The target is the lysozyme inhibitor LprI N-terminal domain-containing protein from Vibrio.

Target sequence: MLNALLSSKKYFYLLALVGFPAISAFNESENEQLKAININENIKLLAEVKNVENNKNLIEEYFPERKEKFSLMVSSWEEYAERKCKFHTYDSENTDAEFANFSSCMTNEYKELNTYLESVLSMP

Starting minibinder: NLSNAELNAILDEVIEKLKALVEASKGDPEKQKGAKQLIEDSQLLQKSPMTDLKRMVAQLMLDYIESQ

A model of the two together, with the target as the first chain:
């Protein structure tokens, strides 16, 4: 039990903070802020992905005879979007900006797909 | 490069670590809510064939979990 507490990531980070100079403490805070920003961008992206999944399920329910063609269209669009966004962001590959740039690109692609899917579901 | 199955196995580990974070965060409802959302996001992502997206998001989630 005590060894598990000492090996906990909480204890590791607390020990590191105590030992750092002020400049190192600012750098640690910037790393934590960047991680928080990146996880928030991930949440925005996957909210759009969830919206696509929800709209996809509704369309498959309303048009079951088209389910396989529709599913193929969505997956093909997603594969194209991923390749496009990876190409778009190759200059930021392996940098701190890589995920944010890729996530922003993919989020825009999923928003466009959601707009199309909502138009299929709307009216009449 | 990792296969889709290997990435899904990594996402299984991410989900288990996030479940542990939920338990560790009982005194912090916002952190619990965020961790539960990330569990759902990881499960959604496992349905995807997009290996580059899976790799990048899995790495991001592991880094986030480690920072908590």
């Amino acid at each position: 039990m005590l060894n598990a507490l000492l090996s906990s990531k909480k204890y590791f980070y607390l020990l590191a903070l105590v030992g750092f100079p002020a400049i190192s403490a600012f750098n640690e805070s910037e790393n934590e802020q960047l991680k928080a920003i990146n996880i928030n961008e991930n949440i925005k992206l996957l909210a759009e992905v969830k919206n696509v999944e929800n709209n996809k399920n509704l369309i498959e329910e309303y048009f079951p005879e088209r389910k396989e063609k529709f599913s193929l269209m969505v997956s093909s669009w997603e594969e194209y979007a991923e390749r496009k966004c990876k190409f778009h962001t190759y200059d930021s590959e392996n940098t701190d900006a890589e995920f944010a740039n890729f996530s922003s690109c993919m989020t825009n692609e999923y928003k466009e797909l959601n707009t199309y899917l909502e138009s299929v579901l709307s009216m009449p | 490069n990792l296969s889709n199955a290997e990435l899904n196995a990594i996402l299984d580990e991410v989900i288990e670590k996030l479940k542990a974070l939920v338990e560790a965060s009982k005194g912090d409802p916002e952190k619990q809510k965020g961790a539960k959302q990330l569990i759902e996001d990881s499960q959604l992502l496992q349905k995807s064939p997009m290996t580059d997206l899976k790799r990048m998001v899995a790495q991001l989630m592991l880094d986030y979990i480690e920072s908590q």

Nothing here has been measured: every structure and every outcome is a computed prediction.

What happens when D41V in the binder's second helix is paired with Y64F in its third? The predicted effect is negative, so the starting design remains the baseline. The edits remove a charge and a hydroxyl group, but neither design can be placed reliably on the target, leaving no contacts to explain the difference.

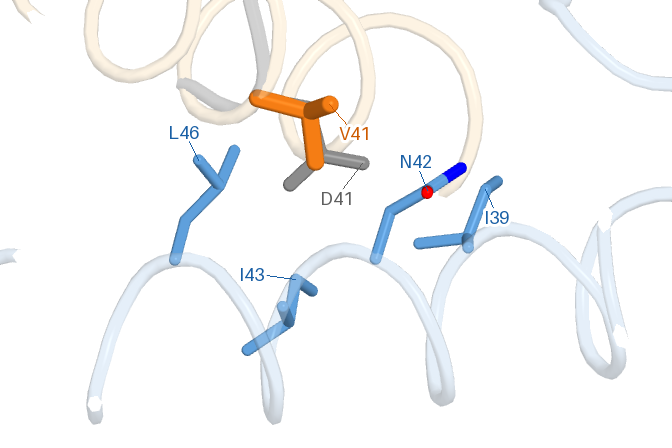
D41V near target I39, N42, I43 and L46, with the old binder laid onto the new pose, the old side chain in gray, the new one in orange and target residues in blue. Throughout, dashed lines are the polar contacts of just the one model drawn; the discussion ignores those that don't recur across predictions.

How about L53E and E66Q, both in helix 3? This mutant is expected to be a weaker binder and is set aside. One edit puts a charge in place of a hydrophobic side chain, while the other neutralizes an acid. The binding mode is still uncertain, and neither edit can be singled out.

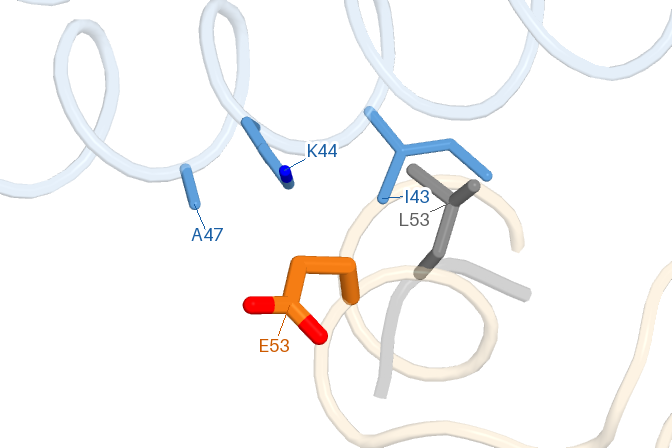
L53E near target I43, K44 and A47, with the old binder overlaid on the new pose.

What does L60Q do on its own in helix 3? Its predicted effect is positive, and it becomes the baseline. The binder now has a well-defined position, in which Q60 hydrogen-bonds to target N38 and rests against both N38 and F99. Glutamine's amide can donate and accept hydrogen bonds, which probably suits this partly polar site better than leucine's hydrocarbon.

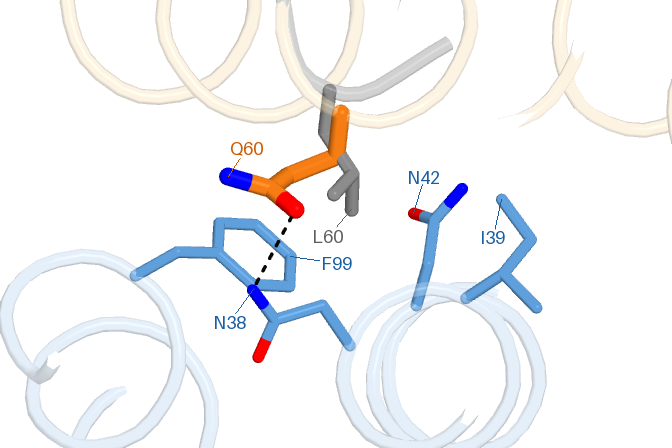
L60Q with target N38, I39, N42 and F99.

How does the new baseline respond to L53M and Y64I in helix 3? The pair is expected to weaken binding and is dropped. In the baseline, L53 lies against target F102 and makes a backbone hydrogen bond to target E82, while Y64 touches target I39. Both replacements are hydrophobic, yet the mutant has no reliable placement. Altered shape at either position could be responsible.

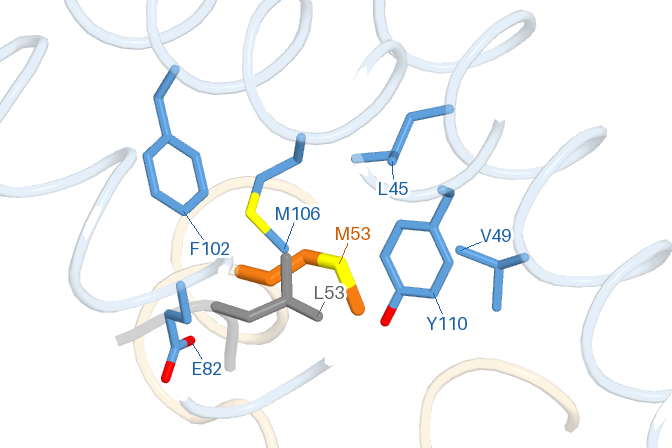
L53M among target L45, V49, E82, F102, M106 and Y110.

What if the loop before helix 3 carries M50S? The predicted effect is negative, so methionine stays. M50 reaches along target E78, E82 and Y110, whereas with serine the binder's position becomes uncertain. A short, polar side chain presumably cannot cover the same surface.

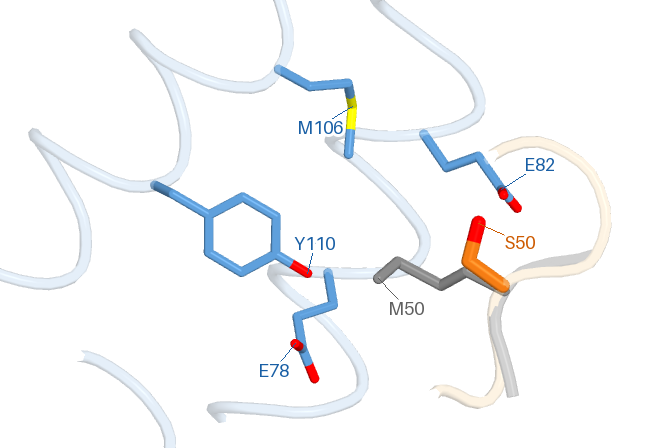
M50S laid onto the earlier design's pose, beside target E78, E82, M106 and Y110.

Does S67R, near the binder's C-terminus, make a difference? Predicted binding is essentially unchanged, and the baseline keeps serine. S67 hydrogen-bonds to target E32 and touches target K35. Arginine forms a salt bridge with E32, but also brings its positive charge up against K35, so attraction and repulsion may roughly cancel.

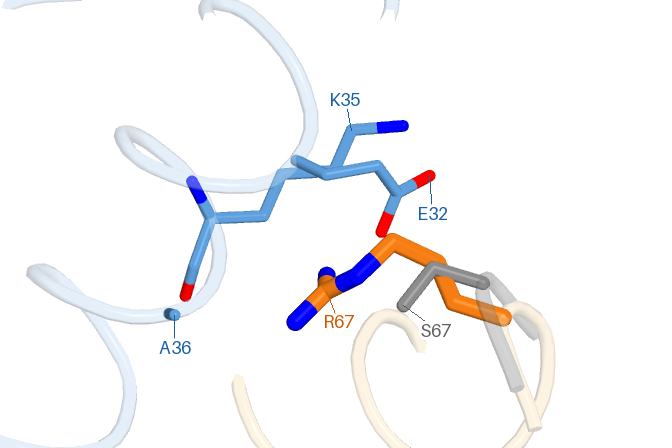
S67R with target E32, K35 and A36.

What comes of Q60Y in helix 3? A weaker binder is expected, and glutamine is retained. Q60's hydrogen bond to target N38 and its contact with target F99 give way to an uncertain binding mode. Tyrosine can also form hydrogen bonds, but its hydroxyl sits at the end of a rigid ring and probably cannot reproduce the amide's geometry.

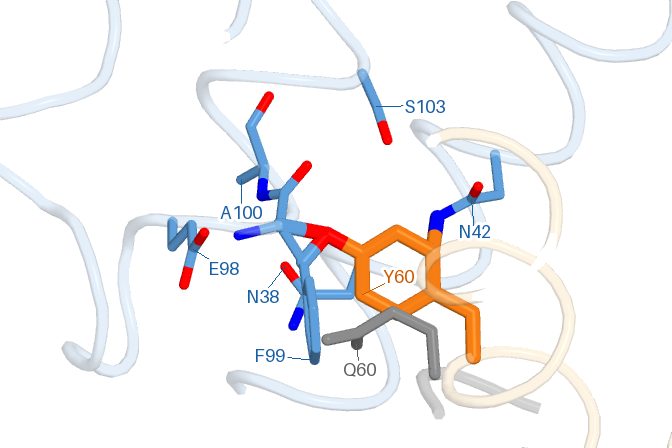
Q60Y with target N38, N42, E98, F99, A100 and S103.

And Y64L, one turn farther along the helix? The predicted effect is negative, leaving the baseline as it is. Y64 leans on target I39, while the leucine mutant cannot be positioned with confidence. Hydrophobicity alone does not seem to be what this position needs.

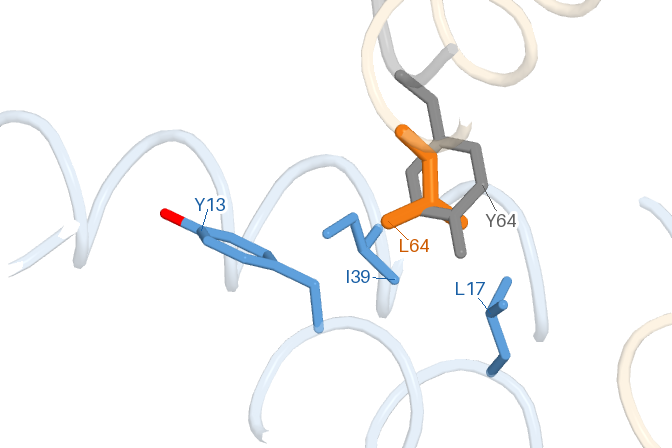
Y64L with target Y13, L17 and I39.

How do V57H and M61F fare together in helix 3? This mutant is expected to bind more weakly and is not kept. V57 sits against target N42 and F99, and M61 only grazes target I39, N42 and L46. With both replaced by rings, no dependable arrangement emerges. Crowding is a plausible cause, though it could come from either edit.

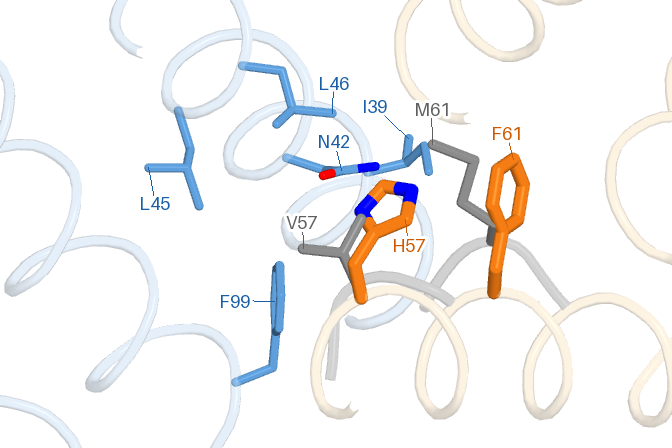
V57H and M61F laid onto the earlier design's pose, near target I39, N42, L45, L46 and F99.

What does D41L do in helix 2? The predicted effect is strongly positive, and the edit joins L60Q in the baseline. Aspartate touches target L46, whereas leucine fits against target N42, L45 and L46. Its neighbors gain too: binder Q37 now meets target I43 and L46, and binder L38 meets target N42.

Burying an acid against leucines means stripping away its water with little in return, so a hydrophobic residue probably lets helix 2 settle closer. The earlier D41V also removes the charge, but valine is shorter, and that mutant carries Y64F and lacks Q60, so it is not a direct comparison.

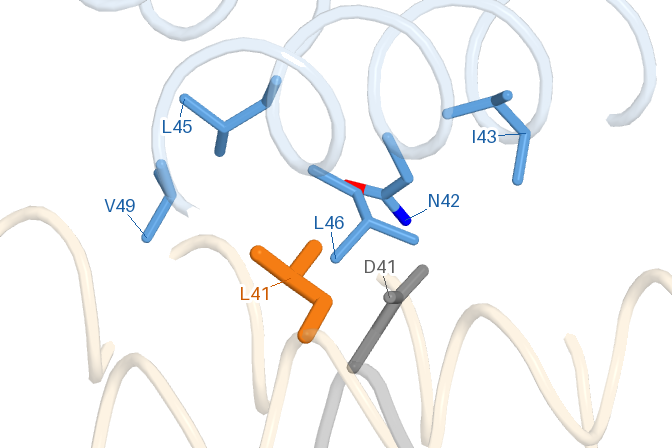
D41L with target N42, I43, L45, L46 and V49.

What about K17R in helix 1 combined with Y64G in helix 3? The mutant is expected to be a stronger binder, and both edits enter the baseline. Position 17 makes no lasting contact with either side chain. At 64, tyrosine's contact with target I39 gives way to a light touch on target A36 and I37.

The binder also shifts, so that its L44 leaves target E53, and its M56 and V57 leave target F99. These losses do not explain the improvement. Removing the side chain at 64 may allow a fit that bulkier residues prevent, but the two edits are not tested separately.

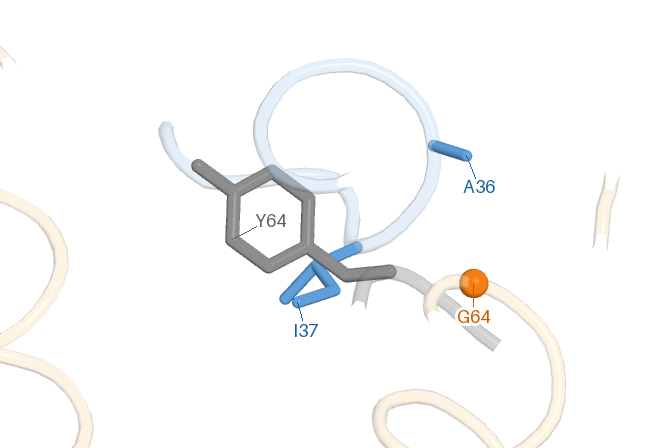
Y64G near target A36 and I37, with the old binder overlaid on the new pose.

Where do E40A and L44M, both in helix 2, take the design? Their predicted effect is negative, and neither is kept. E40 touches target L46 and forms a salt bridge with target K50, while alanine retains only the L46 contact. In the shifted complex, M44 keeps leucine's contacts with target V49 and K50 and adds target E53. Losing the salt bridge may outweigh that extra reach, although methionine could carry its own cost.

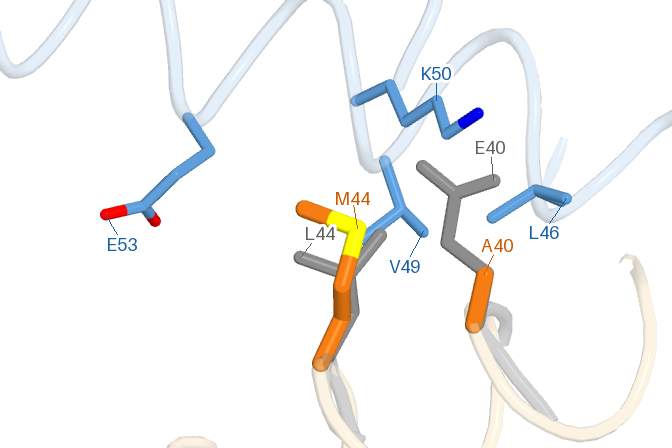
E40A and L44M near target L46, V49, K50 and E53, with the old binder laid onto the new pose.

What is the effect of Q60F in helix 3? A much weaker binder is expected, so Q60 stays. In this baseline, glutamine hydrogen-bonds to target N42 and the backbone of target A36, while lying against target N38 and F99. Phenylalanine keeps only the F99 contact, and the binder moves, bringing its V57 back against F99 too. The ring cannot replace the hydrogen bonds, which likely accounts for much of the loss.

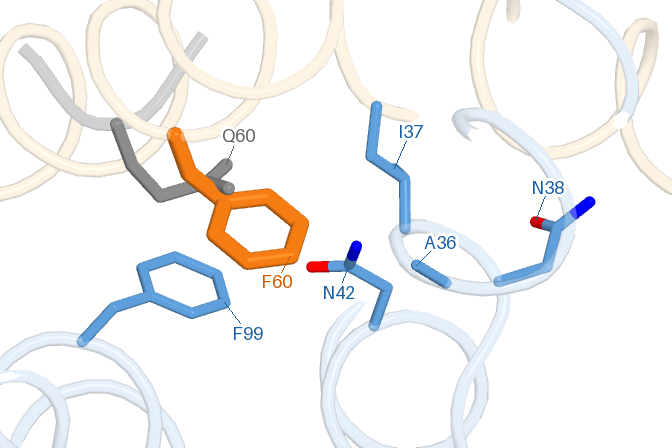
Q60F with target A36, I37, N38, N42 and F99.

Do L62I and I65N, late in helix 3, change the picture? The predicted effect is negative, and the baseline stands. L62 has no persistent partner, but after a shift of the binder, isoleucine there touches target F12. I65 brushes target I37, a contact that asparagine loses. These small changes explain little, though both new residues generally favor helices less than those they replace.

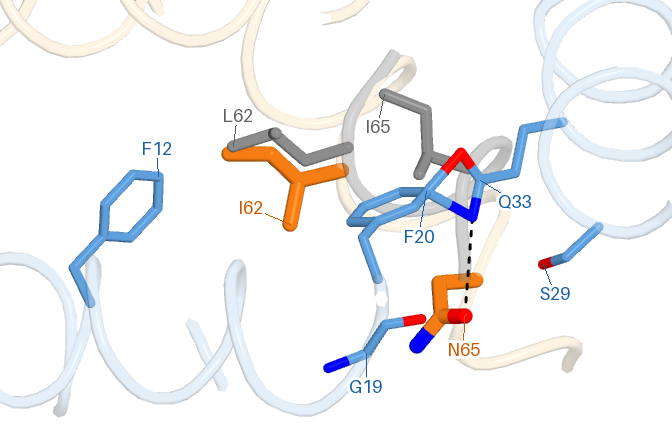
L62I and I65N with target F12, G19, F20, S29 and Q33, the old binder overlaid on the new pose.

What happens with V57A, in the middle of helix 3? The mutant is expected to be a weaker binder and is discarded. Valine lightly touches target N42, L45 and F99, while alanine no longer reaches L45. The binder moves and its M56 regains target F99, but apparently that does not compensate. Even a lightly engaged valine may fill useful space.

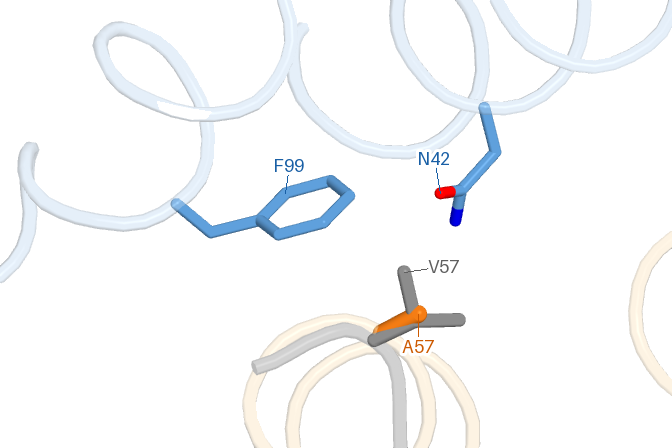
V57A near target N42 and F99, with the old binder laid onto the new pose.

How does helix 3 take T51N together with Q60W? The predicted effect is strongly negative, and both edits are dropped. Position 51 keeps its backbone hydrogen bond to target E82. Tryptophan lies against target N38, I39 and N42, but lacks glutamine's hydrogen bonds to target A36 and N42.

As the complex rearranges, binder L44 meets target E53, binder M56 meets target F99, and binder D52 forms a salt bridge with target K86, while binder L38 loses target N42. Given the other aromatic mutants at 60, Q60W is the likelier culprit, although T51N may contribute.

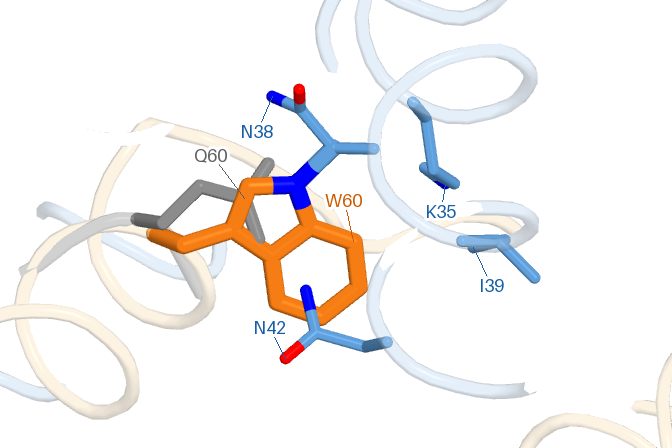
Q60W near target K35, N38, I39 and N42, with the old binder overlaid on the new pose.

What about D28N in the first loop, with R55F in helix 3? The predicted effect is about neutral, so the baseline is unchanged. Position 28 has no stable contact before or after. R55F removes a positive charge near target K86 and puts a ring against target K10, while in the shifted binder R17 hydrogen-bonds to the backbone of target L17. The contacts do not reveal why these seemingly helpful changes bring no gain.

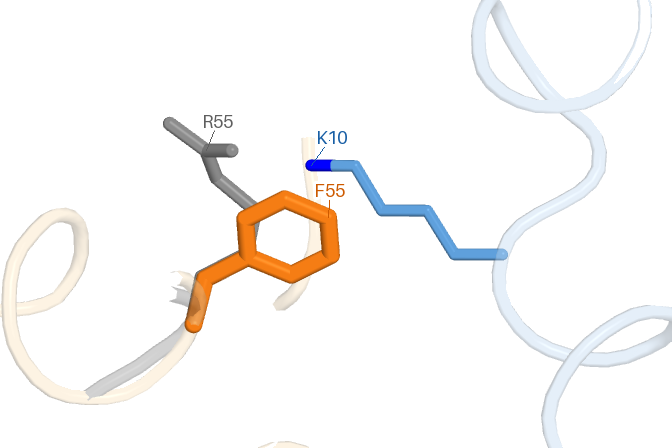
R55F beside target K10, with the old binder laid onto the new pose.

What does L53W do near the start of helix 3? This mutant is expected to be a far weaker binder, and leucine stays. L53 nestles against target F102 and M106, with its backbone hydrogen-bonded to target E82. With tryptophan, the binder no longer has a trustworthy placement, suggesting that the double ring is too large for the space.

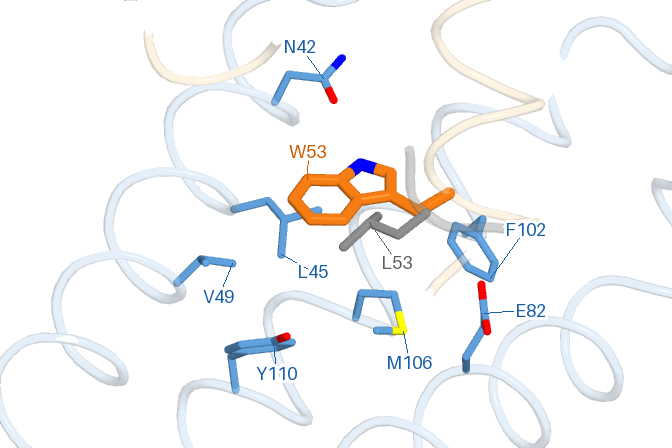
L53W among target N42, L45, V49, E82, F102, M106 and Y110.

The best design in the series carries K17R, D41L, L60Q and Y64G. It is expected to be a much stronger binder than the start, and its interface is predicted with confidence.

Final minibinder: NLSNAELNAILDEVIERLKALVEASKGDPEKQKGAKQLIELSQLLQKSPMTDLKRMVAQQMLDGIESQ

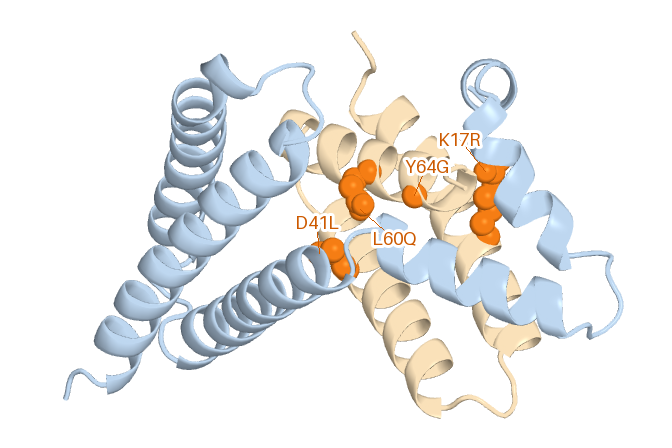
The final complex, with the target in pale blue, the binder in pale orange and side chains that differ from the start as orange spheres.

For this target, the predictions favor a binder whose second and third helices, with the loop between them, carry the interface. On helix 2, the clearest preference is for leucine over an acid at 41, facing target L45 and L46. Binder Q37, L38 and L44 extend that surface, and E40 pairs with target K50. On helix 3, the predictions favor glutamine at 60, whose amide can hydrogen-bond to target N42 and the backbone of target A36.

Between those sites, they favor fitted hydrophobic side chains: methionine at 50 against target M106 and Y110, leucine at 53 against target F102 and M106, and valine at 57. The binder's backbone at 51 to 53 supplies hydrogen bonds to target E82. Glycine at 64 is favored in combination with arginine at 17. The edits to avoid, on these predictions, are those that put an aromatic ring or leucine at 60, tryptophan at 53 or leucine at 64, and those that shrink the side chains at 50 and 57.